The target is a pentapeptide repeat-containing protein from an Actinomycetes bacterium.

Target sequence: MTGENSALIVNGYTIEPGARLSGAYLTGADLAGVDLSRADLSSAHLSGANLSGANLTGTTLTGADLTDANLSGAQLSDSYLTGAHMTGSDLSDADLTRANMRGALLADATTTGAILTDTYLPRGFSADK

Starting nanobody, numbered sequentially along the chain: EVQLVESGGGLVQPGGSLRLSCTTSTSLSSIDTVGWYRQAPGKQRELVASILSTGRPGYADSMKGRFTISRDNARNTVFLEMNNLTTEDTAVYYCNALLRDSRGEWQDYWGQGTQVTVSS

A model of the two together, with the target as the first chain:
């Protein structure tokens, strides 16, 4: 019975692997620990959202607004963050292995403990010391 | 295919201001991110500012509040207002558009650039 209730609805959107959420209005949404692996979140409104511990493996976040989002401990391996605004975001302990962050804005982001193996980082980026 | 045309560059004295324009051949609402990049002689191209399809402007750390990016959807134009310019701002400034092509693949389209020279 519990498996049949795996669908999660946030702001009218179904939250699940492979979800088609391009442009979705998720500002400030509570998405902690959700599975959005392989989802399309391109251009989504995610400022201030809580994505801590979320599975975002292979997720497309191109052009997404992640300003001040909590991505602590998120699984972002193989994700596309190209051109995303991540200003002020918390990426502490996030797994960014093989993530594409070309053109992303990371001003004031926190990256303590983030895994940056084979990550395509924006020019001039320095991980927190 | 998307065409980008930059204008508004030129010669300006230190402390001066310039407004760059980038006009796109397609609606701005169909472009996920429009960015202004710059490349000084002998340096790598660097992101200056970008604006999302959502309307949110954003800036690289190094811009220190001197630059403002904005857009006019009716004219398919993105602006970069640059204030308090120094010789360190001398570069070719490029507009970039990031969007899906007709096959659904993410592509970058680049303008030809506009020269900004800050010199006394």
């Amino acid at each position: 019975m519990t498996g049949e209730n795996s669908a999660l609805i946030v702001n009218g959107y179904t939250i699940e692997p492979g979800a088609r959420l391009s442009g979705a209005y998720l500002t400030g949404a509570d998405l902690a620990g959700v599975d959005l692996s392989r989802a399309d979140l391109s251009s989504a409104h995610l400022s201030g959202a809580n994505l801590s511990g979320a599975n975002l493996t292979g997720t497309t976040l191109t052009g997404a607004d992640l300003t001040d989002a909590n991505l602590s401990g998120a699984q972002l391996s193989d994700s596309y963050l190209t051109g995303a605004h991540m200003t002020g975001s918390d990426l502490s302990d996030a797994d960014l292995t093989r993530a594409n962050m070309r053109g992303a804005l990371l001003a004031d982001a926190t990256t303590t403990g983030a895994i940056l193996t084979d990550t395509y980082l924006p020019r001039g980026f320095s991980a927190d010391k | 295919e998307v065409q980008l045309v930059e204008s508004g560059g030129g010669l300006v004295q230190p402390g001066g201001s310039l407004r760059l324009s980038c006009t796109t051949s397609t609606s701005l609402s169909s472009i996920d991110t429009v960015g202004w990049y710059r490349q000084a002689p002998g340096k790598q191209r660097e992101l200056v500012a970008s604006i999302l399809s959502t309307g949110r402007p954003g800036y690289a750390d190094s811009m220190k509040g001197r630059f403002t990016i904005s857009r006019d959807n009716a004219r398919n134009t993105v602006f970069l207002e640059m204030n308090n310019l120094t010789t360190e701002d001398t570069a070719v400034y490029y507009c970039n558009a990031l969007l899906r092509d007709s096959r659904g693949e993410w592509q970058d389209y680049w303008g030809q650039g506009t020269q900004v020279t800050v010199s006394s």

Every structure and binding outcome here was computed, not measured in an experiment.

Trial 1 was L98E in CDR3, and the variant, modelled with the target, seemed a weaker binder than the starting design. Leucine had rested against target T62 and T82. Glutamate hydrogen-bonded to T82 but left T62, and the bond probably did not repay the cost of partly burying a charge.

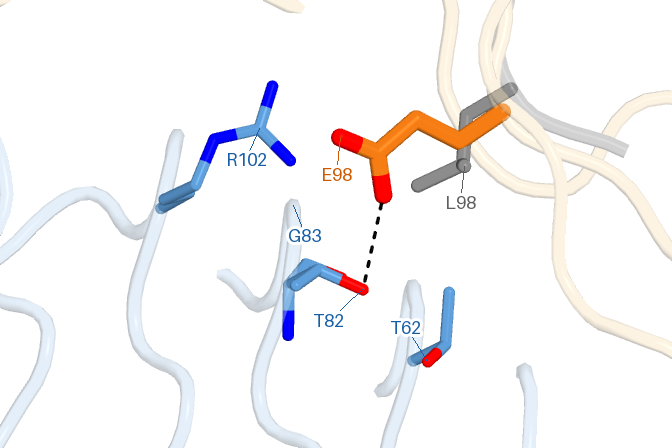
L98E near target T62, T82, G83 and R102, with the old side chain gray, the new one orange and target residues blue. Here and below, any dashes link polar atoms that lie close in one sampled model; a bond that most other predictions lack is treated as absent in the text.

Trial 2 was I51A in CDR2, and the predicted change in binding was a large decrease. Isoleucine had only grazed target H85, yet the alanine variant could not be placed reliably on the target. Such a light contact hardly explains this, though the side chain may have supported the nanobody's own fold.

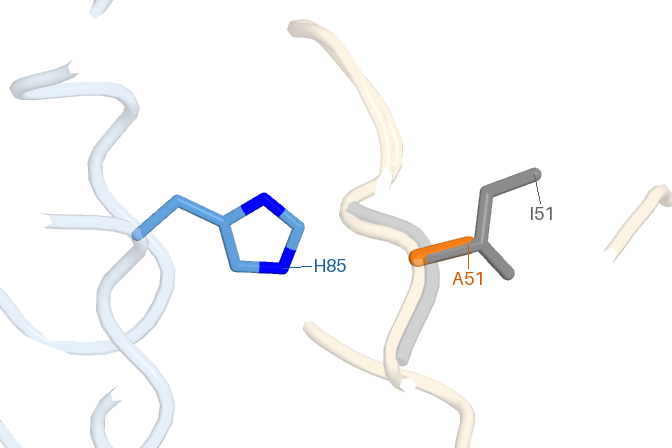
I51A near target H85, with the variant laid onto the earlier design's pose.

In trial 3, the binder carrying D108E in CDR3 showed about the same predicted affinity as the incumbent, still the starting design. Aspartate had formed a salt bridge with target R102, while the longer glutamate found no lasting partner. The bridge apparently contributed little.

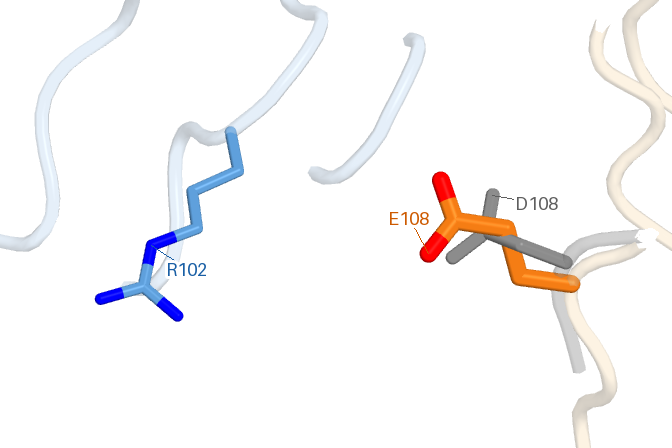
Binder swap D108E beside target R102.

Trial 4 altered CDR2 with T54H, which kept the modelled grip about as it was. Histidine preserved threonine's contact with target H45 and also reached target D65, hydrogen-bonding to it. Such a bond may merely replace one to water. The swap was not kept.

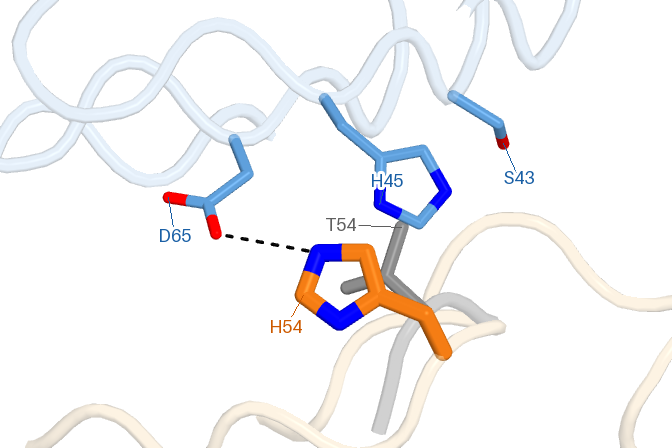
T54H among target S43, H45 and D65.

Trial 5 was L52F in CDR2, and the modelled variant looked like a much weaker binder. Leucine had nestled against target G63, D65 and H85, but with phenylalanine no trustworthy arrangement of the complex emerged. The rigid ring was probably too bulky for that space.

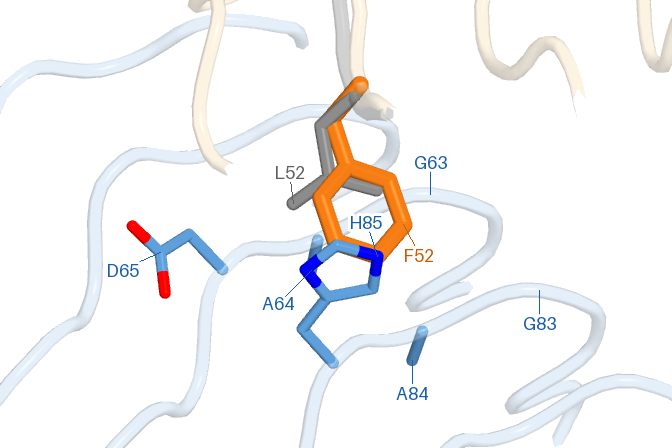
L52F laid onto the earlier design's pose, near target G63, D65 and H85.

Trial 6 was L98I, and the computed change in binding was an increase. Isoleucine only brushed target T62, T82 and G83, a lighter touch than leucine's, while the backbone of binder S50 gained a hydrogen bond to target H85. The differently branched side chain may have let the surfaces settle together better. This design became the incumbent.

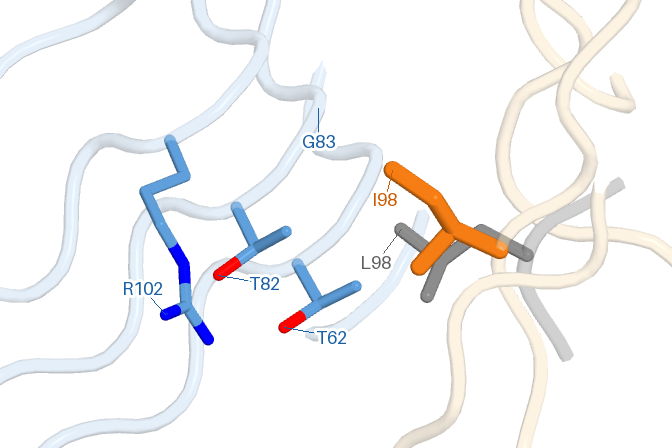
L98I beside target T62, T82, G83 and R102.

In trial 7, the binder carrying S50N, I51H and Y59W in CDR2 showed a large loss of predicted affinity against the incumbent. Binder S50 had hydrogen-bonded to target H85, I51 had skimmed that same residue, and Y59 had lightly met target L105 and A107. The variant had no dependable binding position. Crowding was plausible, but no single swap could be blamed.

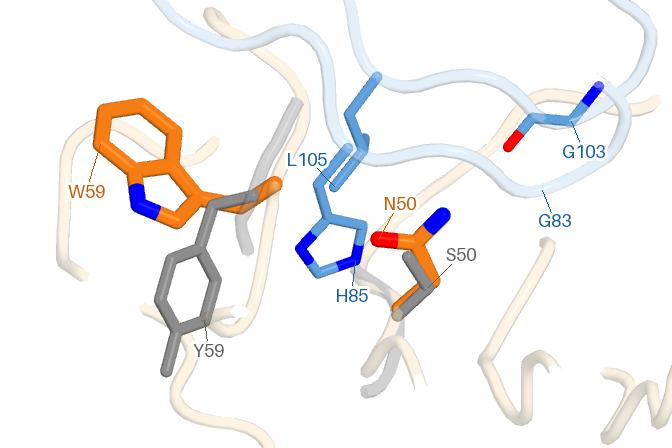
S50N and Y59W laid onto the earlier design's pose, near target G83, H85, G103 and L105.

Trial 8 combined P57L and Y59M in CDR2 with W106N in CDR3, and the modelled grip loosened greatly. Tryptophan had lain across target S42, T60 and T62, while proline had grazed target H85 and tyrosine target L105 and A107. None of the replacements held a contact, the binder shifted, and its S50 backbone bond disappeared. Losing the aromatic surface was a likely contributor, though it was not tested alone.

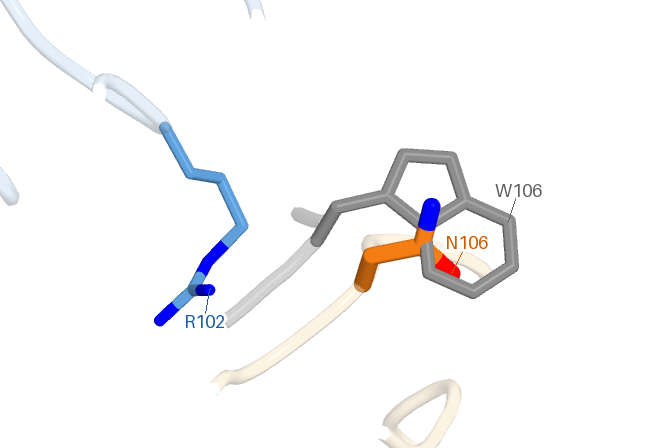
W106N and target R102, with the old binder laid onto the new pose.

Trial 9 was S50G, which in the modelled complex seemed a far weaker binder. Serine's hydrogen bonds to target H85 gave way to faint contact with H85 and L105, and binder T33 lost its bond to the backbone of target G83. Glycine has no hydroxyl and makes the chain more flexible, and either could have mattered.

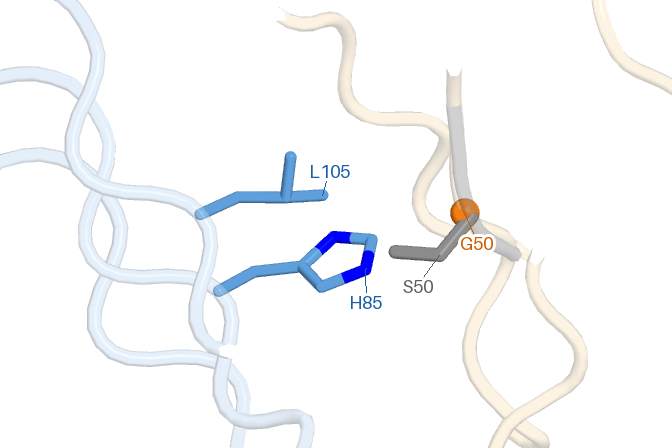
S50G beside target H85 and L105.

Trial 10 was P57H, and the predicted effect on binding was a decrease. Both residues only skimmed target H85. Binder R56 came to rest against that histidine, but binder T33 lost its packing against target G83, and the S50 backbone bond went too. Proline's rigidity may have helped hold CDR2 in shape.

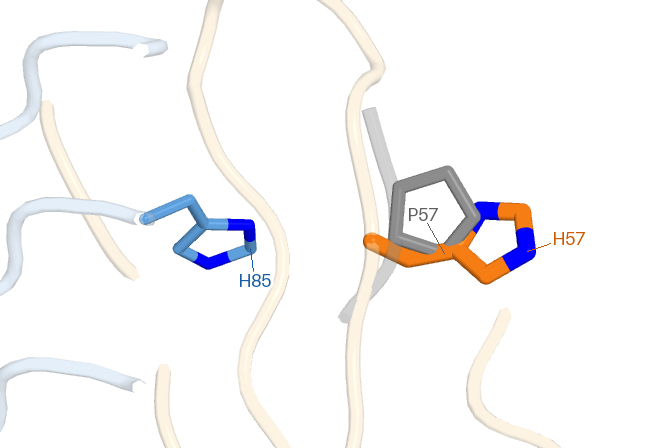
P57H beside target H85.

In trial 11, the binder carrying D32S in CDR1 showed essentially no change in predicted affinity from the incumbent. Serine hydrogen-bonded to target S43 just as aspartate had, suggesting that this neutral partner did not need a charge opposite it. Aspartate stayed.

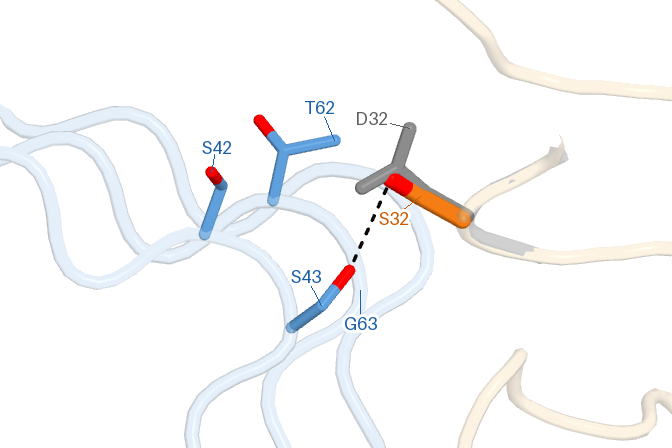
D32S near target S42, S43, T62 and G63.

Trial 12 altered CDR1 with T33V, and the modelled grip tightened. Threonine had both pressed against target G83 and hydrogen-bonded to its backbone, whereas valine kept only the packing. Valine has nearly the same shape with a methyl in place of the hydroxyl, so it was probably cheaper to bury. The backbone bond from binder S50 also vanished, so that bond was evidently dispensable. T33V joined L98I in the incumbent.

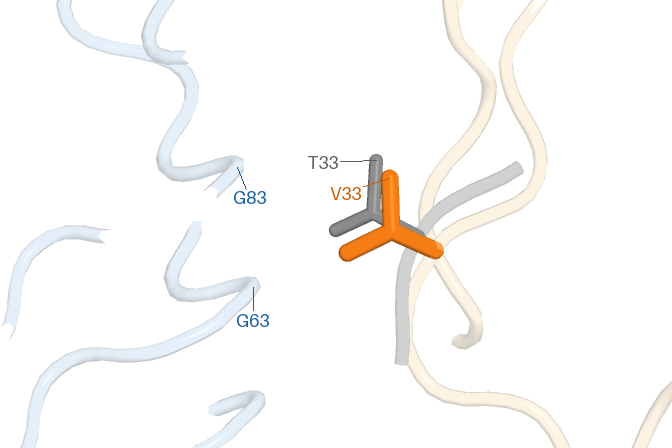
T33V beside target G63 and G83.

Trial 13 brought S53I and T54S in CDR2 together with W106F in CDR3, and the modelled variant seemed a stronger binder. Isoleucine gave up serine's hydrogen bond to target S43 for a glancing contact, and S54 met target H45 more lightly than threonine had. Phenylalanine covered target S42, T60 and T62 as tryptophan had. Elsewhere, binder R100 gained a hydrogen bond to target S42, and framework Q44 lost one to target R123. The smaller ring may have made room for R100, but the credit could not be assigned to any one swap. All three were carried forward.

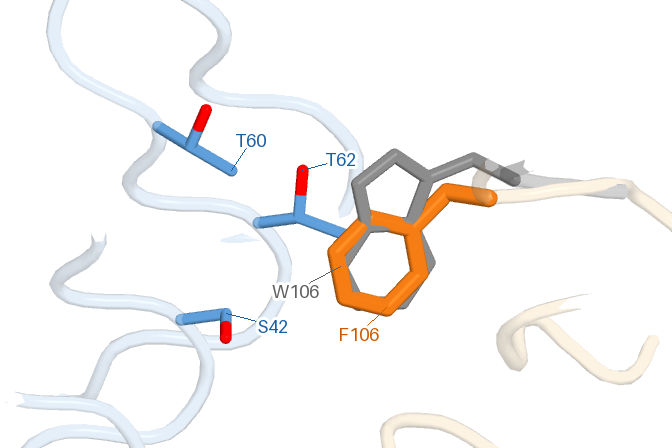
W106F against target S42, T60 and T62.

Trial 14 was D108S, and the computed change in binding was essentially none. The salt bridge to target R102 disappeared, while binder I98 settled against target T82. As with glutamate at this position, the bridge seemed expendable. The incumbent kept its aspartate.

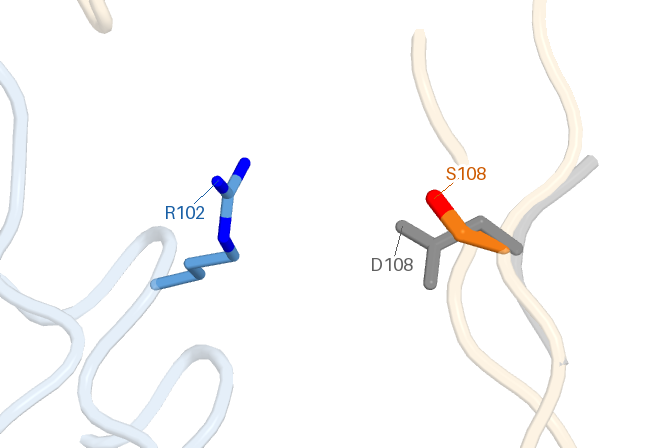
Binder swap D108S beside target R102.

In trial 15, the binder carrying L52M, S54G and D108N showed a large drop in predicted affinity relative to the incumbent. Methionine still lay against target D65 and H85 but missed G63. Glycine lost the light touch on target H45, asparagine lost the bridge to target R102, and binder Q44 regained its bond to target R123. Binder positions 54 and 108 had tolerated other swaps, which cast suspicion on L52M, although glycine could also have slackened the loop.

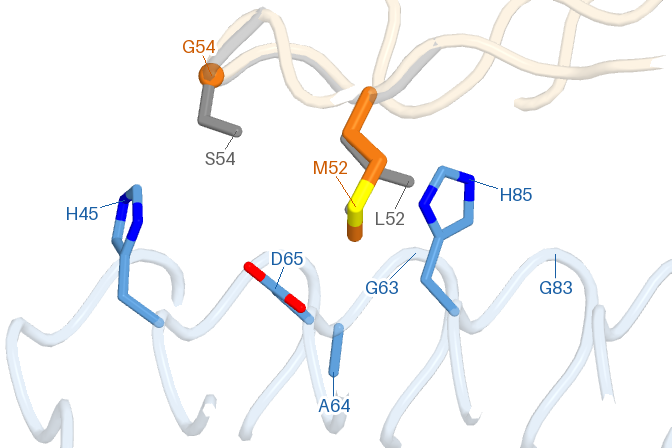
L52M and S54G near target H45, G63, D65 and H85.

Trial 16 altered the binder with L52H, and its predicted grip loosened sharply. Histidine hydrogen-bonded to the backbone of target S43 and stayed against D65, but gave up leucine's contacts with target G63 and H85. A polar ring was apparently a poor substitute for that nonpolar fit, and the incumbent stood.

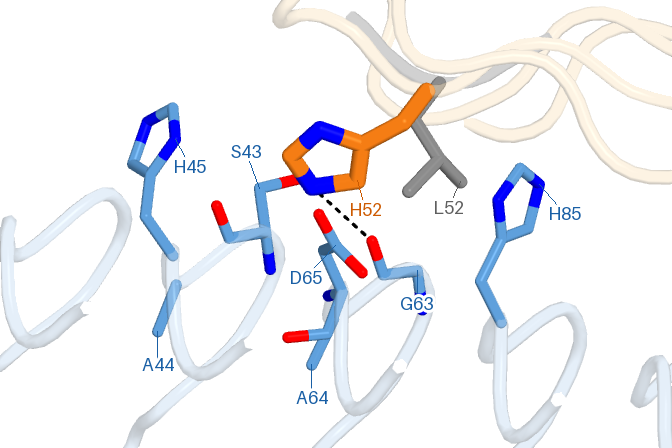
L52H among target S43, G63, D65 and H85.

The best design overall was the one from trial 13, carrying T33V, S53I, T54S, L98I and W106F. It was predicted to bind far better than the starting nanobody, and its interface was modelled with confidence.

Final sequence: EVQLVESGGGLVQPGGSLRLSCTTSTSLSSIDVVGWYRQAPGKQRELVASILISGRPGYADSMKGRFTISRDNARNTVFLEMNNLTTEDTAVYYCNAILRDSRGEFQDYWGQGTQVTVSS

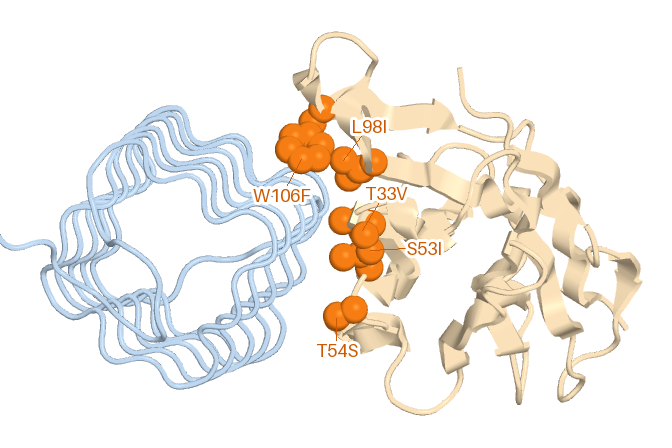
The whole final complex, with the target pale blue, the binder pale orange and the side chains that differ from the start as orange spheres.

Against this target, the predictions favored well-fitted nonpolar side chains over extra hydrogen bonds. That meant leucine at binder position 52 against target G63, D65 and H85, valine at 33 against target G83, and isoleucine at 98 near target T62 and T82. They also favored serine at 50 to bond with target H85, and keeping binder I51 and P57, probably for structural support. An aromatic ring at 106 appeared to suit target S42, T60 and T62, although that position only ever changed alongside others.

Around this center, binder R56, R100 and E46 formed salt bridges with target D65, D40 and R123, respectively, and binder L47 lay against target G103 and L105. None of those positions was varied, so their importance remained untested. Binder positions 32, 54 and 108 tolerated the single swaps tried there. The predictions argued against a ring at 52, a negative charge at 98, histidine at 57, and trimming 50 to glycine or 51 to alanine.